The target is Altered inheritance of mitochondria protein 41, from Pseudozyma flocculosa.

Target sequence: MLAHRFGFRAARQAAVVPALGASRSFGASACRRDATGAPKNDGDAALLASIKAGLKDAMRSKDSVTSTVLRSVLSDHQYTTLSTSPTSLSSILQKGISKRTEAATQFRSASRADLAEQEEREAEILAKFLPQQLSLDEVEAAVRTALDKLKHEGKVDLANAKKALGSLIKETNASVDKSRTSGKVVSEVCSKVLASL

Starting minibinder sequence: QDRRHSRREERRRRRMRRQRRRMIVLRLIDKAKDYAAKFLKSAKKSGGGGGESNKKVKKYIIAKYEKYMRKYRAMAKRLDKEDLD

Co-folded model of the target and the binder:
């Protein structure tokens, strides 16, 4: 009774390791997945190269403001690639712009336009690297199209506002280029559209 | 005498010093942005009384923001020169 049970458990845990190595050998091909539903990561690679080029140009022109802002973005991106929930490079840029713009508004309300201009200048640096962002009108049109699709398919329950909002956000995000809009903007427009019904 | 071993060790020390300075610069800009965020939060709490006390807190936050911004710019110029070399 003693010997067969202990040996069996120890051998079982050791055997798990070999299956891990075999599964990893094709990871590069699985990441591409161009045949059925390609993930939109190719935009991040071009954006990353553009930011690295901009960093080198800023160093050559001795623009330490630009170089540090871009180093900060590259550091945040590298850190998120080590996490289990990587954040896209465009999202890092969008968040950086939003925070700086908000700070600038508050510095202006405190009669510190000089600090506001500094934050706005940093936001402009980051904005040069983003793809052209969708306007609020373009986001609203995408939201209304997603809502009409969900209504036609019977996949939205407008009586349950919380569930309807989640479904609408999910459908809208599936139809738009995530690098050209933010989740905050999509959420706000979805809420506005549902409230107007 | 193996001069190649000595040159590899020198390059390694330069790499480590550069990495350390990069981390310092990133911490300084992060601290400056933390004070900008504190300033944003202090503005959203407007509506309480105590205008003079609130003005002192905002002045302090702005002074800290400016201090860390100056420190980061000074260090960043050195880092840019080293990264090009």
């Amino acid at each position: 009774m003693l010997a067969h049970r202990f040996g069996f458990r120890a051998a079982r845990q050791a055997a798990v390791v070999p299956a891990l190595g075999a599964s990893r050998s094709f990871g590069a091909s699985a990441c591409r997945r161009d045949a059925t539903g390609a993930p939109k990561n190719d935009g991040d690679a071009a954006l990353l190269a553009s930011i690295k080029a901009g960093l080198k140009d800023a160093m050559r022109s001795k623009d330490s403001v630009t170089s540090t802002v871009l180093r900060s973005v590259l550091s945040d991106h590298q850190y998120t690639t080590l996490s289990t929930s990587p954040t896209s490079l465009s999202s890092i840029l969008q968040k950086g712009i939003s925070k700086r713009t908000e700070a600038a508004t508050q510095f202006r309300s405190a009669s510190r336009a000089d600090l506001a201009e500094q934050e706005e200048r940093e936001a402009e640096i980051l904005a040069k690297f983003l793809p052209q962002q969708l306007s609020l009108d373009e986001v609203e049109a995408a939201v209304r199209t997603a809502l009409d699709k969900l209504k036609h398919e019977g996949k939205v329950d407008l009586a349950n506002a919380k569930k309807a909002l989640g479904s609408l956000i999910k459908e809208t995000n599936a139809s738009v280029d995530k690098s050209r809009t933010s989740g905050k903007v999509v959420s706000e427009v979805c809420s506005k559209v549902l409230a107007s019904l | 005498q193996d001069r190649r071993h000595s040159r590899r060790e020198e390059r390694r020390r330069r790499r480590m010093r550069r990495q350390r300075r990069r981390m310092i610069v990133l911490r300084l800009i992060d601290k400056a942005k933390d004070y900008a965020a504190k300033f944003l939060k202090s503005a959203k709490k407007s509506g309480g009384g105590g205008g003079e006390s609130n003005k002192k807190v905002k002045k302090y936050i702005i002074a800290k923001y400016e201090k860390y911004m100056r420190k980061y710019r000074a260090m960043a110029k050195r880092l840019d020169k080293e990264d090009l070399d």

All structures and binding outcomes here are computed predictions, not measurements.

Q: What does Y35K, in the binder's first helix, do to the starting design?

A: The mutant scores far above it and becomes the template, the design on which further edits are made. Neither tyrosine nor lysine keeps steady contact with the target, so the effect is probably indirect. The binder shifts: its R22, K33 and A36 now rest against target R71, E119 and F107, respectively, while its F39 leaves target Q106 and F107, and its L40 leaves target E102.

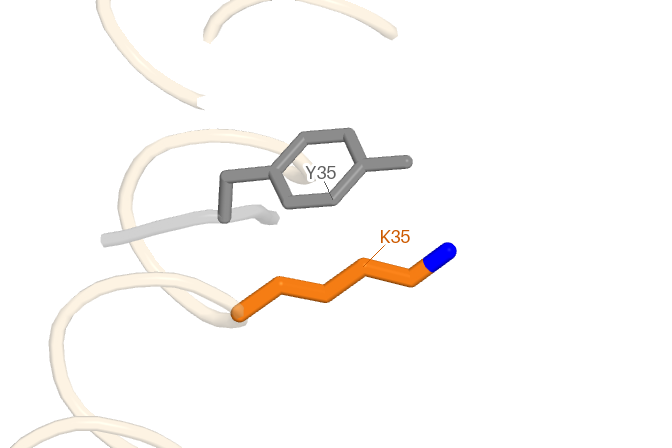
Y35K, with the old side chain gray and the new one orange; target residues, otherwise blue, are too distant to be drawn. In every panel, a dashed line is a polar contact in that particular model; the text counts only contacts that most of the models share.

Q: How does I61Y, in the second helix, compare with the template?

A: It ranks about level and is not kept. Neither isoleucine nor the larger tyrosine engages the target steadily. Elsewhere, binder D80 gains packing with target M59, while binder K33, A36 and K41 lose some of theirs.

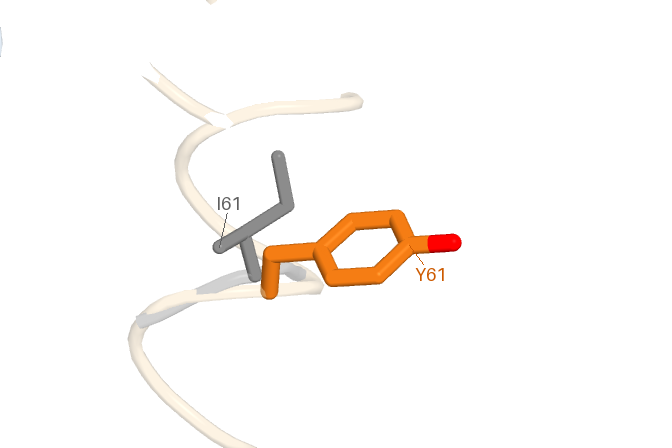
I61Y, with the old binder laid onto the new pose and no target residue near enough to draw.

Q: What about I29L, in the first helix?

A: The edit is predicted to be harmless, and the template stays. Both isomers only graze target T68. The binder shifts and its D83 loses a salt bridge to target R71, suggesting that this bridge is dispensable.

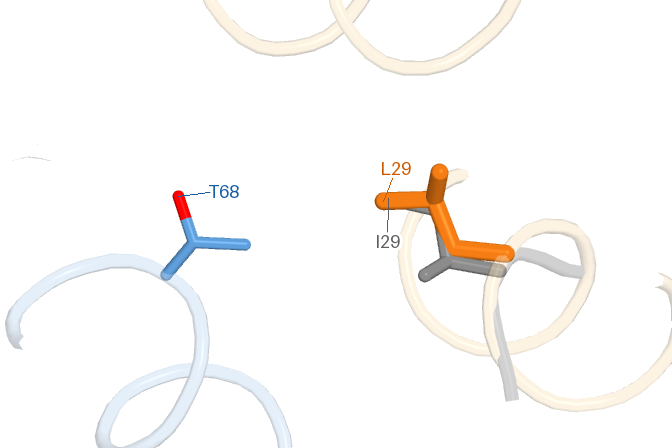
I29L near target T68, with the old binder laid onto the new pose.

Q: How does L26T+E66F+K77Y, spanning both helices, fare?

A: It ranks far lower than the template and is dropped. Binder L26 lies against target R71 and S72, while binder E66 forms a salt bridge with target R112 and touches L115 nearby. Neither replacement holds a steady contact. The binder adopts a different pose, in which its Y77 meets target R71, L74 and S75, whereas the lysine only brushes target S64. The lost contacts plausibly outweigh the new ones, but no single edit can be blamed.

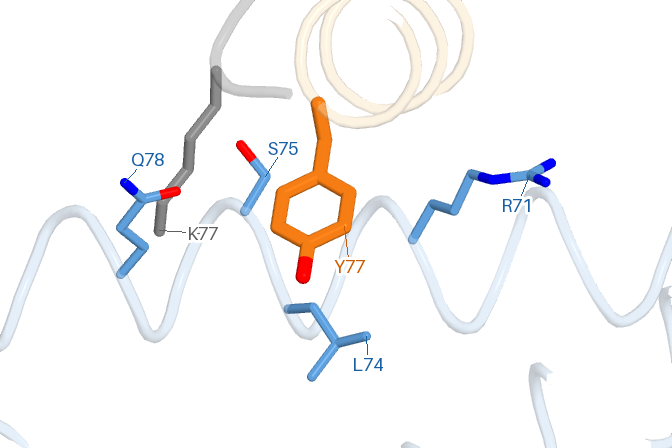
K77Y with target R71, L74, S75 and Q78, the old binder overlaid on the new pose.

Q: What comes of K33H+A36P+Y65E?

A: The combination is predicted to be very harmful, and the template stands. The mutant cannot be placed reliably, so its contacts are unknown. In the template, K33 forms salt bridges with target E119 and E122, A36 touches target F107, and Y65 lies against target F107 and L115 while hydrogen bonding to E119. Each edit is suspect: histidine is mostly uncharged, proline disrupts helices, and glutamate would bring negative charge toward target E119.

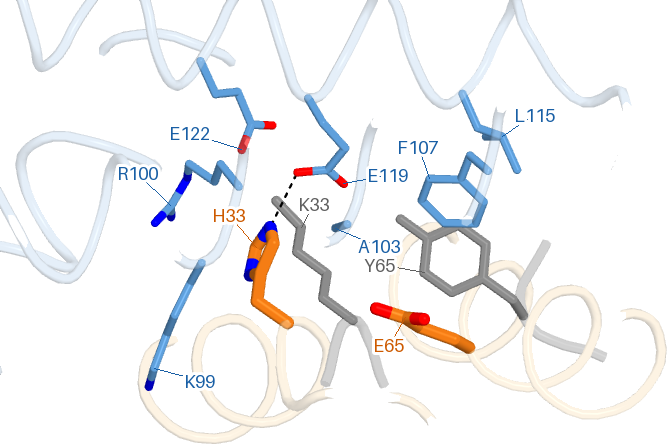
K33H and Y65E with target K99, R100, A103, F107, L115, E119 and E122.

Q: Where does R73E, a charge reversal in the second helix, rank?

A: It ranks alongside the template and is not adopted. The arginine's salt bridge to target E122 disappears, and glutamate finds no steady partner. The binder shifts so that its I62 meets target F107 and A110, which may compensate.

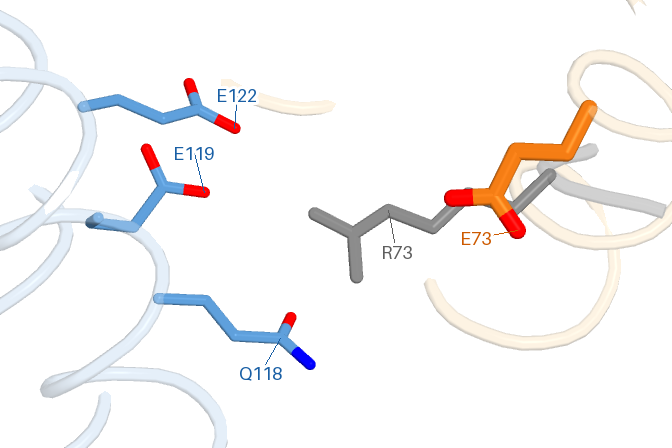
R73E with target Q118, E119 and E122.

Q: How does L26R+K58P+D83Y score?

A: It scores far below the template and is discarded, with no dependable pose to inspect. In the template, L26 contacts target R71 and S72, K58 touches target A110 and hydrogen bonds to the backbone of target S109, and D83 pairs with target R71. The new arginine might repel target R71, and proline might distort the second helix, but this mutant cannot separate those effects.

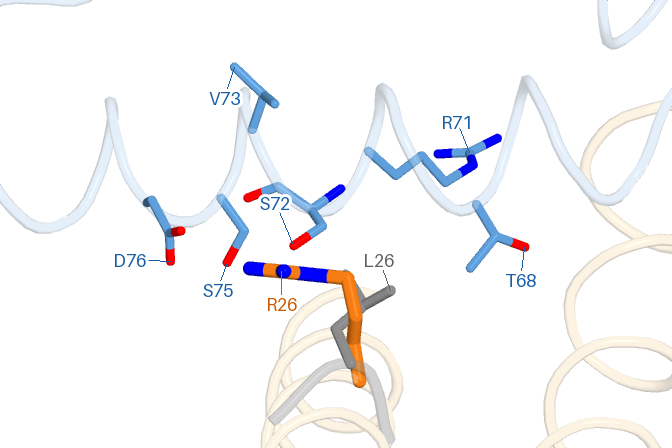
L26R with target T68, R71, S72, V73, S75 and D76, the mutant laid onto the earlier pose.

Q: What does E66A do on its own?

A: This mutant is far inferior by the score, so the template keeps E66. Alanine still touches target L115 but cannot form the salt bridge to target R112. Binder A36 also leaves target F107, while binder R73 gains contact with target Q118. Losing a polar side chain beside target R112 seems to cost more than is gained by removing a like charge near target D114.

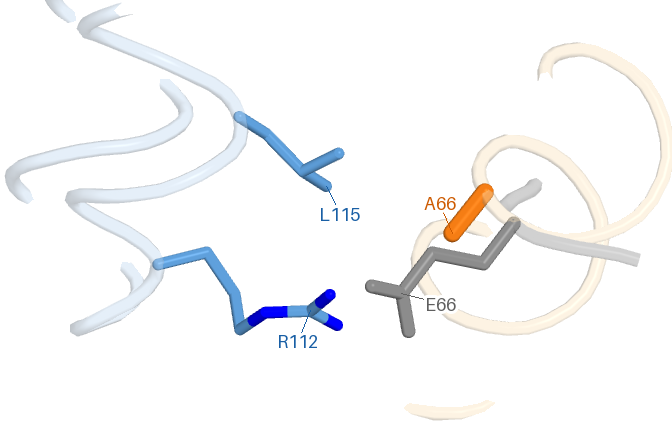
E66A with target R112 and L115.

Q: What is the effect of R22Y, in the first helix?

A: It is predicted to be harmless, leaving the template unchanged. Tyrosine lies against target R71 as arginine does, without bringing two positive charges together. That apparently earns little, although binder E66 also loses contact with target L115.

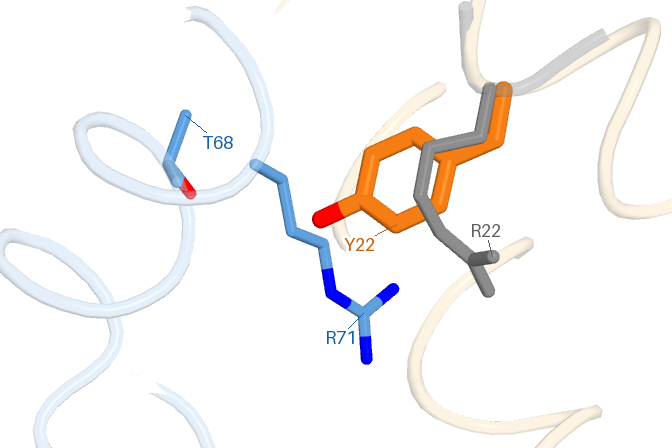
R22Y with target T68 and R71, the old binder overlaid on the new pose.

Q: How does K77D, in the second helix, compare?

A: It scores about the same and is not carried forward. Lysine only skims target S64, and aspartate has no lasting contact. As the binder shifts, its I62 gains target F107, its E66 moves away from target D114 and L115, and its D83 loses the bridge to target R71.

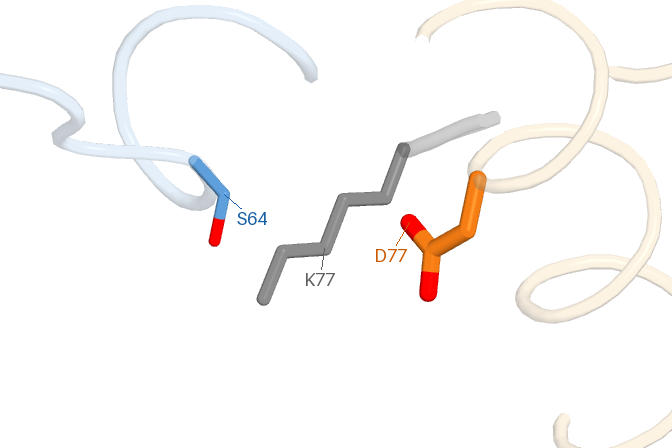
K77D near target S64.

Q: What happens with D34Q+K41E+E66N?

A: The mutant ranks level with the template, which stays. In a shifted pose, binder Q34 touches target K99 without the former salt bridge. Binder E41 still meets target Q106, but loses a backbone hydrogen bond to it and sits near the like-charged target E102. Binder N66 only grazes target R112 and L115.

The salt bridge at position 66 is therefore not always essential. Polar asparagine may suit the site better than alanine, or the accompanying edits may compensate; the contacts do not settle this.

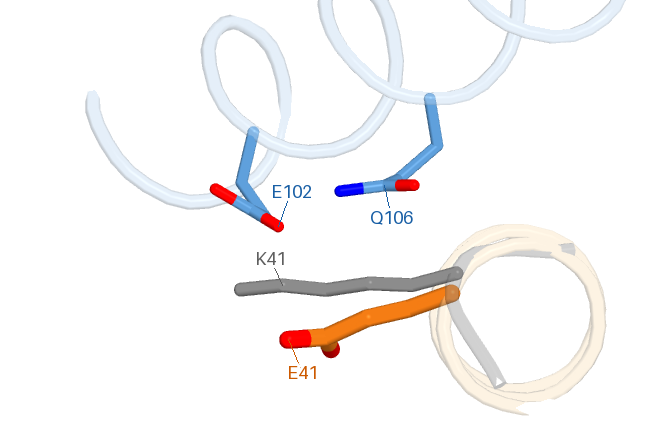
K41E with target E102 and Q106, the old binder overlaid on the new pose.

Q: How does K41R+Y65K+D80E fare?

A: It ranks far lower and is set aside. No trustworthy pose emerges. In the template, K41 contacts target Q106, Y65 sits against target F107 and L115, and D80 hydrogen bonds to target S67 and pairs with target R71. K41R and D80E preserve charge, so losing the aromatic ring at 65 is a likely cause, though not an isolated one.

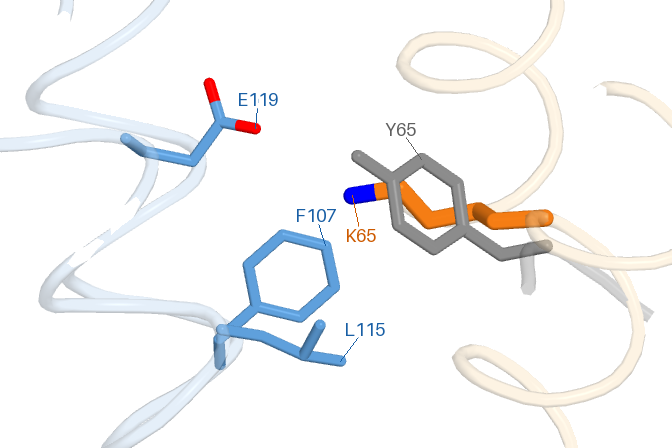
Y65K with target F107, L115 and E119, the mutant laid onto the earlier pose.

Q: What does D83Y do alone, near the binder's C-terminus?

A: It is predicted to be harmless, and the template remains. The salt bridge to target R71 gives way to glancing contacts with target M59 and R71, and binder L26 loses target S72. This points toward L26R, K58P or their combination with D83Y as the trouble in the earlier triple mutant.

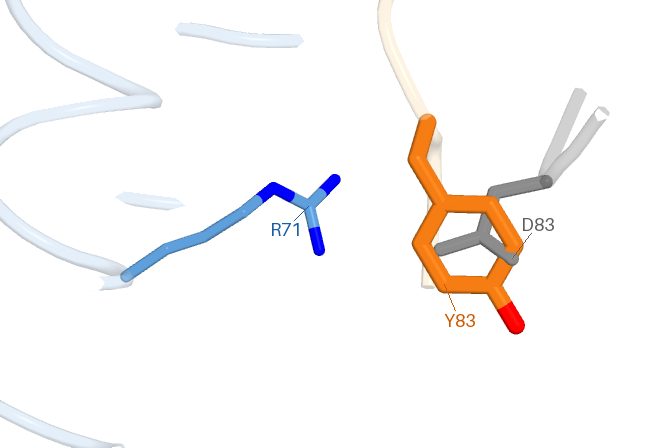
D83Y near target R71, with the old binder laid onto the new pose.

Q: Where does R22Y+L26I+D30S, all in the first helix, rank?

A: It ranks about even and is not retained. Binder Y22 keeps contact with target R71 and adds a hydrogen bond to it. Binder S30 removes a negative charge near target D76 and just reaches target K99. Binder I26 preserves leucine's packing against target R71 and S72, suggesting that a similar hydrophobic side chain can serve here.

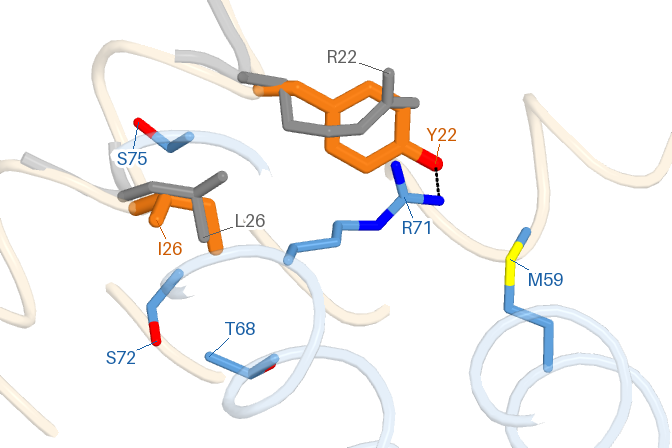
L26I and R22Y with target M59, T68, R71, S72 and S75, the old binder overlaid on the new pose.

Q: What about A76F, in the second helix?

A: The score is essentially unchanged, as is the template. Despite its size, phenylalanine merely brushes target T68, as alanine does, along with target R71. The pose shifts: binder R27 and D34 gain packing with target Y79 and K99, while binder R73 and D83 lose their salt bridges.

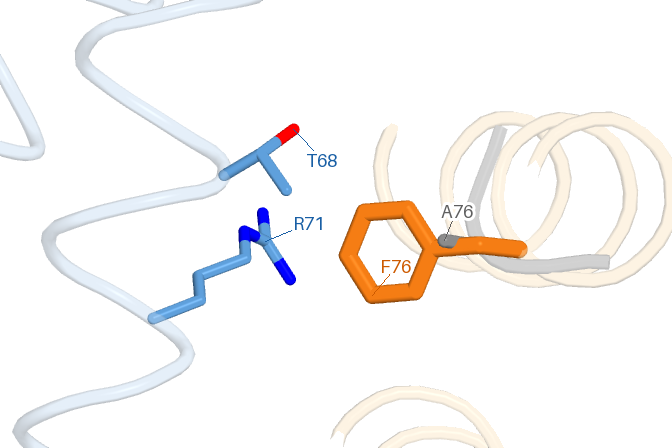
A76F with target T68 and R71, the old binder overlaid on the new pose.

Q: How does K77N score?

A: It scores level with the template and is not kept. Asparagine, like lysine, hardly reaches target S64, and binder E66 loses contact with target L115. Together with K77D, this suggests that charge at position 77 matters little.

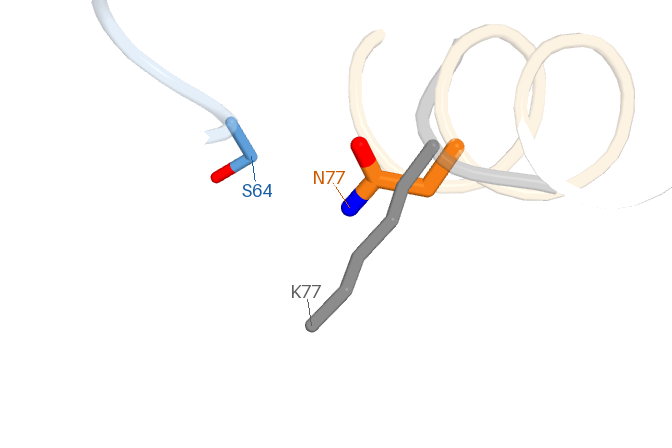
K77N near target S64.

Q: What comes of M23N+K33R+S53A?

A: The mutant is superior by the score and becomes the template. Binder N23 hydrogen bonds to target S75, which methionine only grazes. Binder R33 keeps lysine's salt bridges to target E119 and E122 and adds packing against target R100 and A103, despite sharing a positive charge with R100. Binder position 53 has no steady contact either way, while binder D34 gains packing with target K99. A polar partner for the serine and arginine's broader contact surface plausibly explain the gain, but neither edit is tested alone.

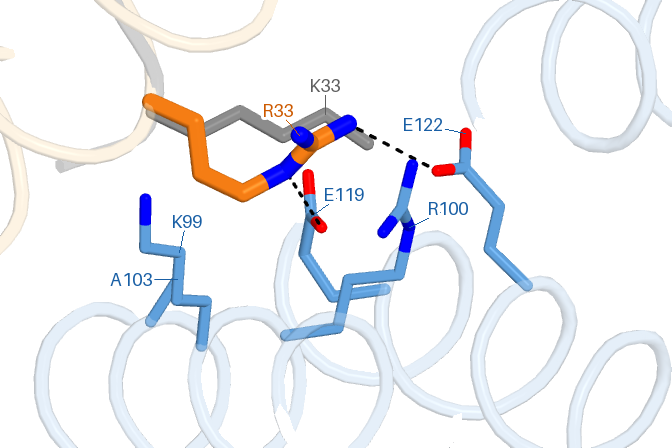
K33R with target K99, R100, A103, E119 and E122, the old binder overlaid on the new pose.

Q: How does Y60L, in the second helix, compare with this template?

A: It ranks about the same and is not adopted. Neither side chain contacts the target steadily. The pose shifts, taking binder D30 away from target D76 and into a salt bridge with target K99, with no clear predicted benefit.

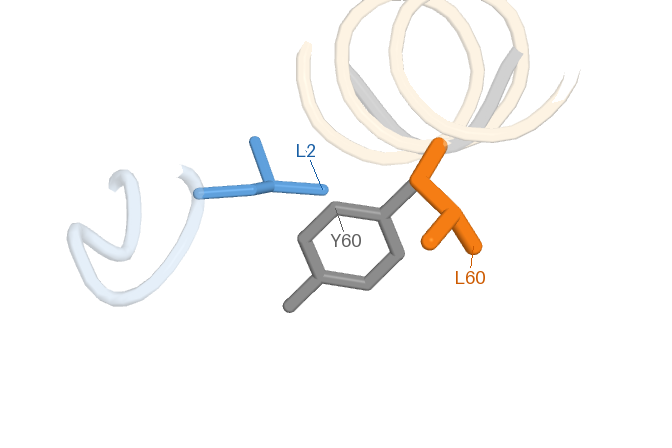
Y60L with target L2, the old binder overlaid on the new pose.

The best design overall carries M23N+K33R+Y35K+S53A. It scores far above the starting design, and its interface is predicted with confidence.

Final sequence: QDRRHSRREERRRRRMRRQRRRNIVLRLIDKARDKAAKFLKSAKKSGGGGGEANKKVKKYIIAKYEKYMRKYRAMAKRLDKEDLD

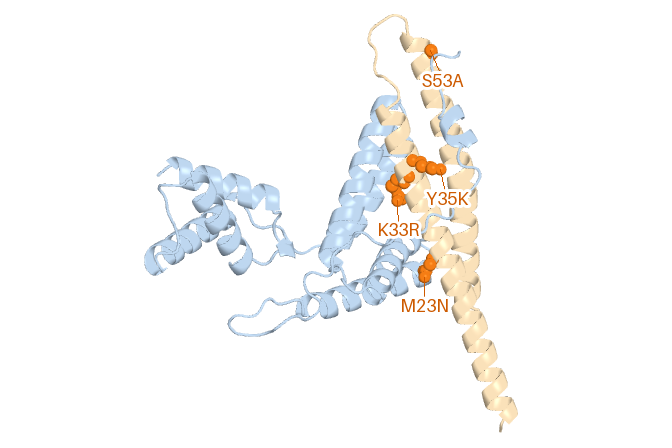
The final complex, with the target pale blue, the binder pale orange and side chains that differ from the start as orange spheres.

For this target, the predictions favor two helices that combine hydrophobic packing with matched charges. On the binder's first helix, they favor leucine or isoleucine at 26 against target R71 and S72, and a long positive side chain at 33 facing target E119 and E122. The best design pairs arginine there with asparagine at 23, a hydrogen-bond partner for target S75. Lysine is strongly preferred to tyrosine at 35, although it makes no steady contact.

On the second helix, they favor keeping tyrosine at 65 against target F107, L115 and E119, glutamate at 66 beside target R112, and aspartate at 80 by target S67 and R71. The evidence for 65 and 80 comes only from contacts and combined edits. Binder positions 22, 29, 60, 61, 73, 76, 77 and 83 tolerate the single edits tried, without gain.

The clearest thing to avoid is alanine at 66. Combined edits also argue, less directly, against proline within the helices, a charged residue at 65, and threonine or arginine at 26.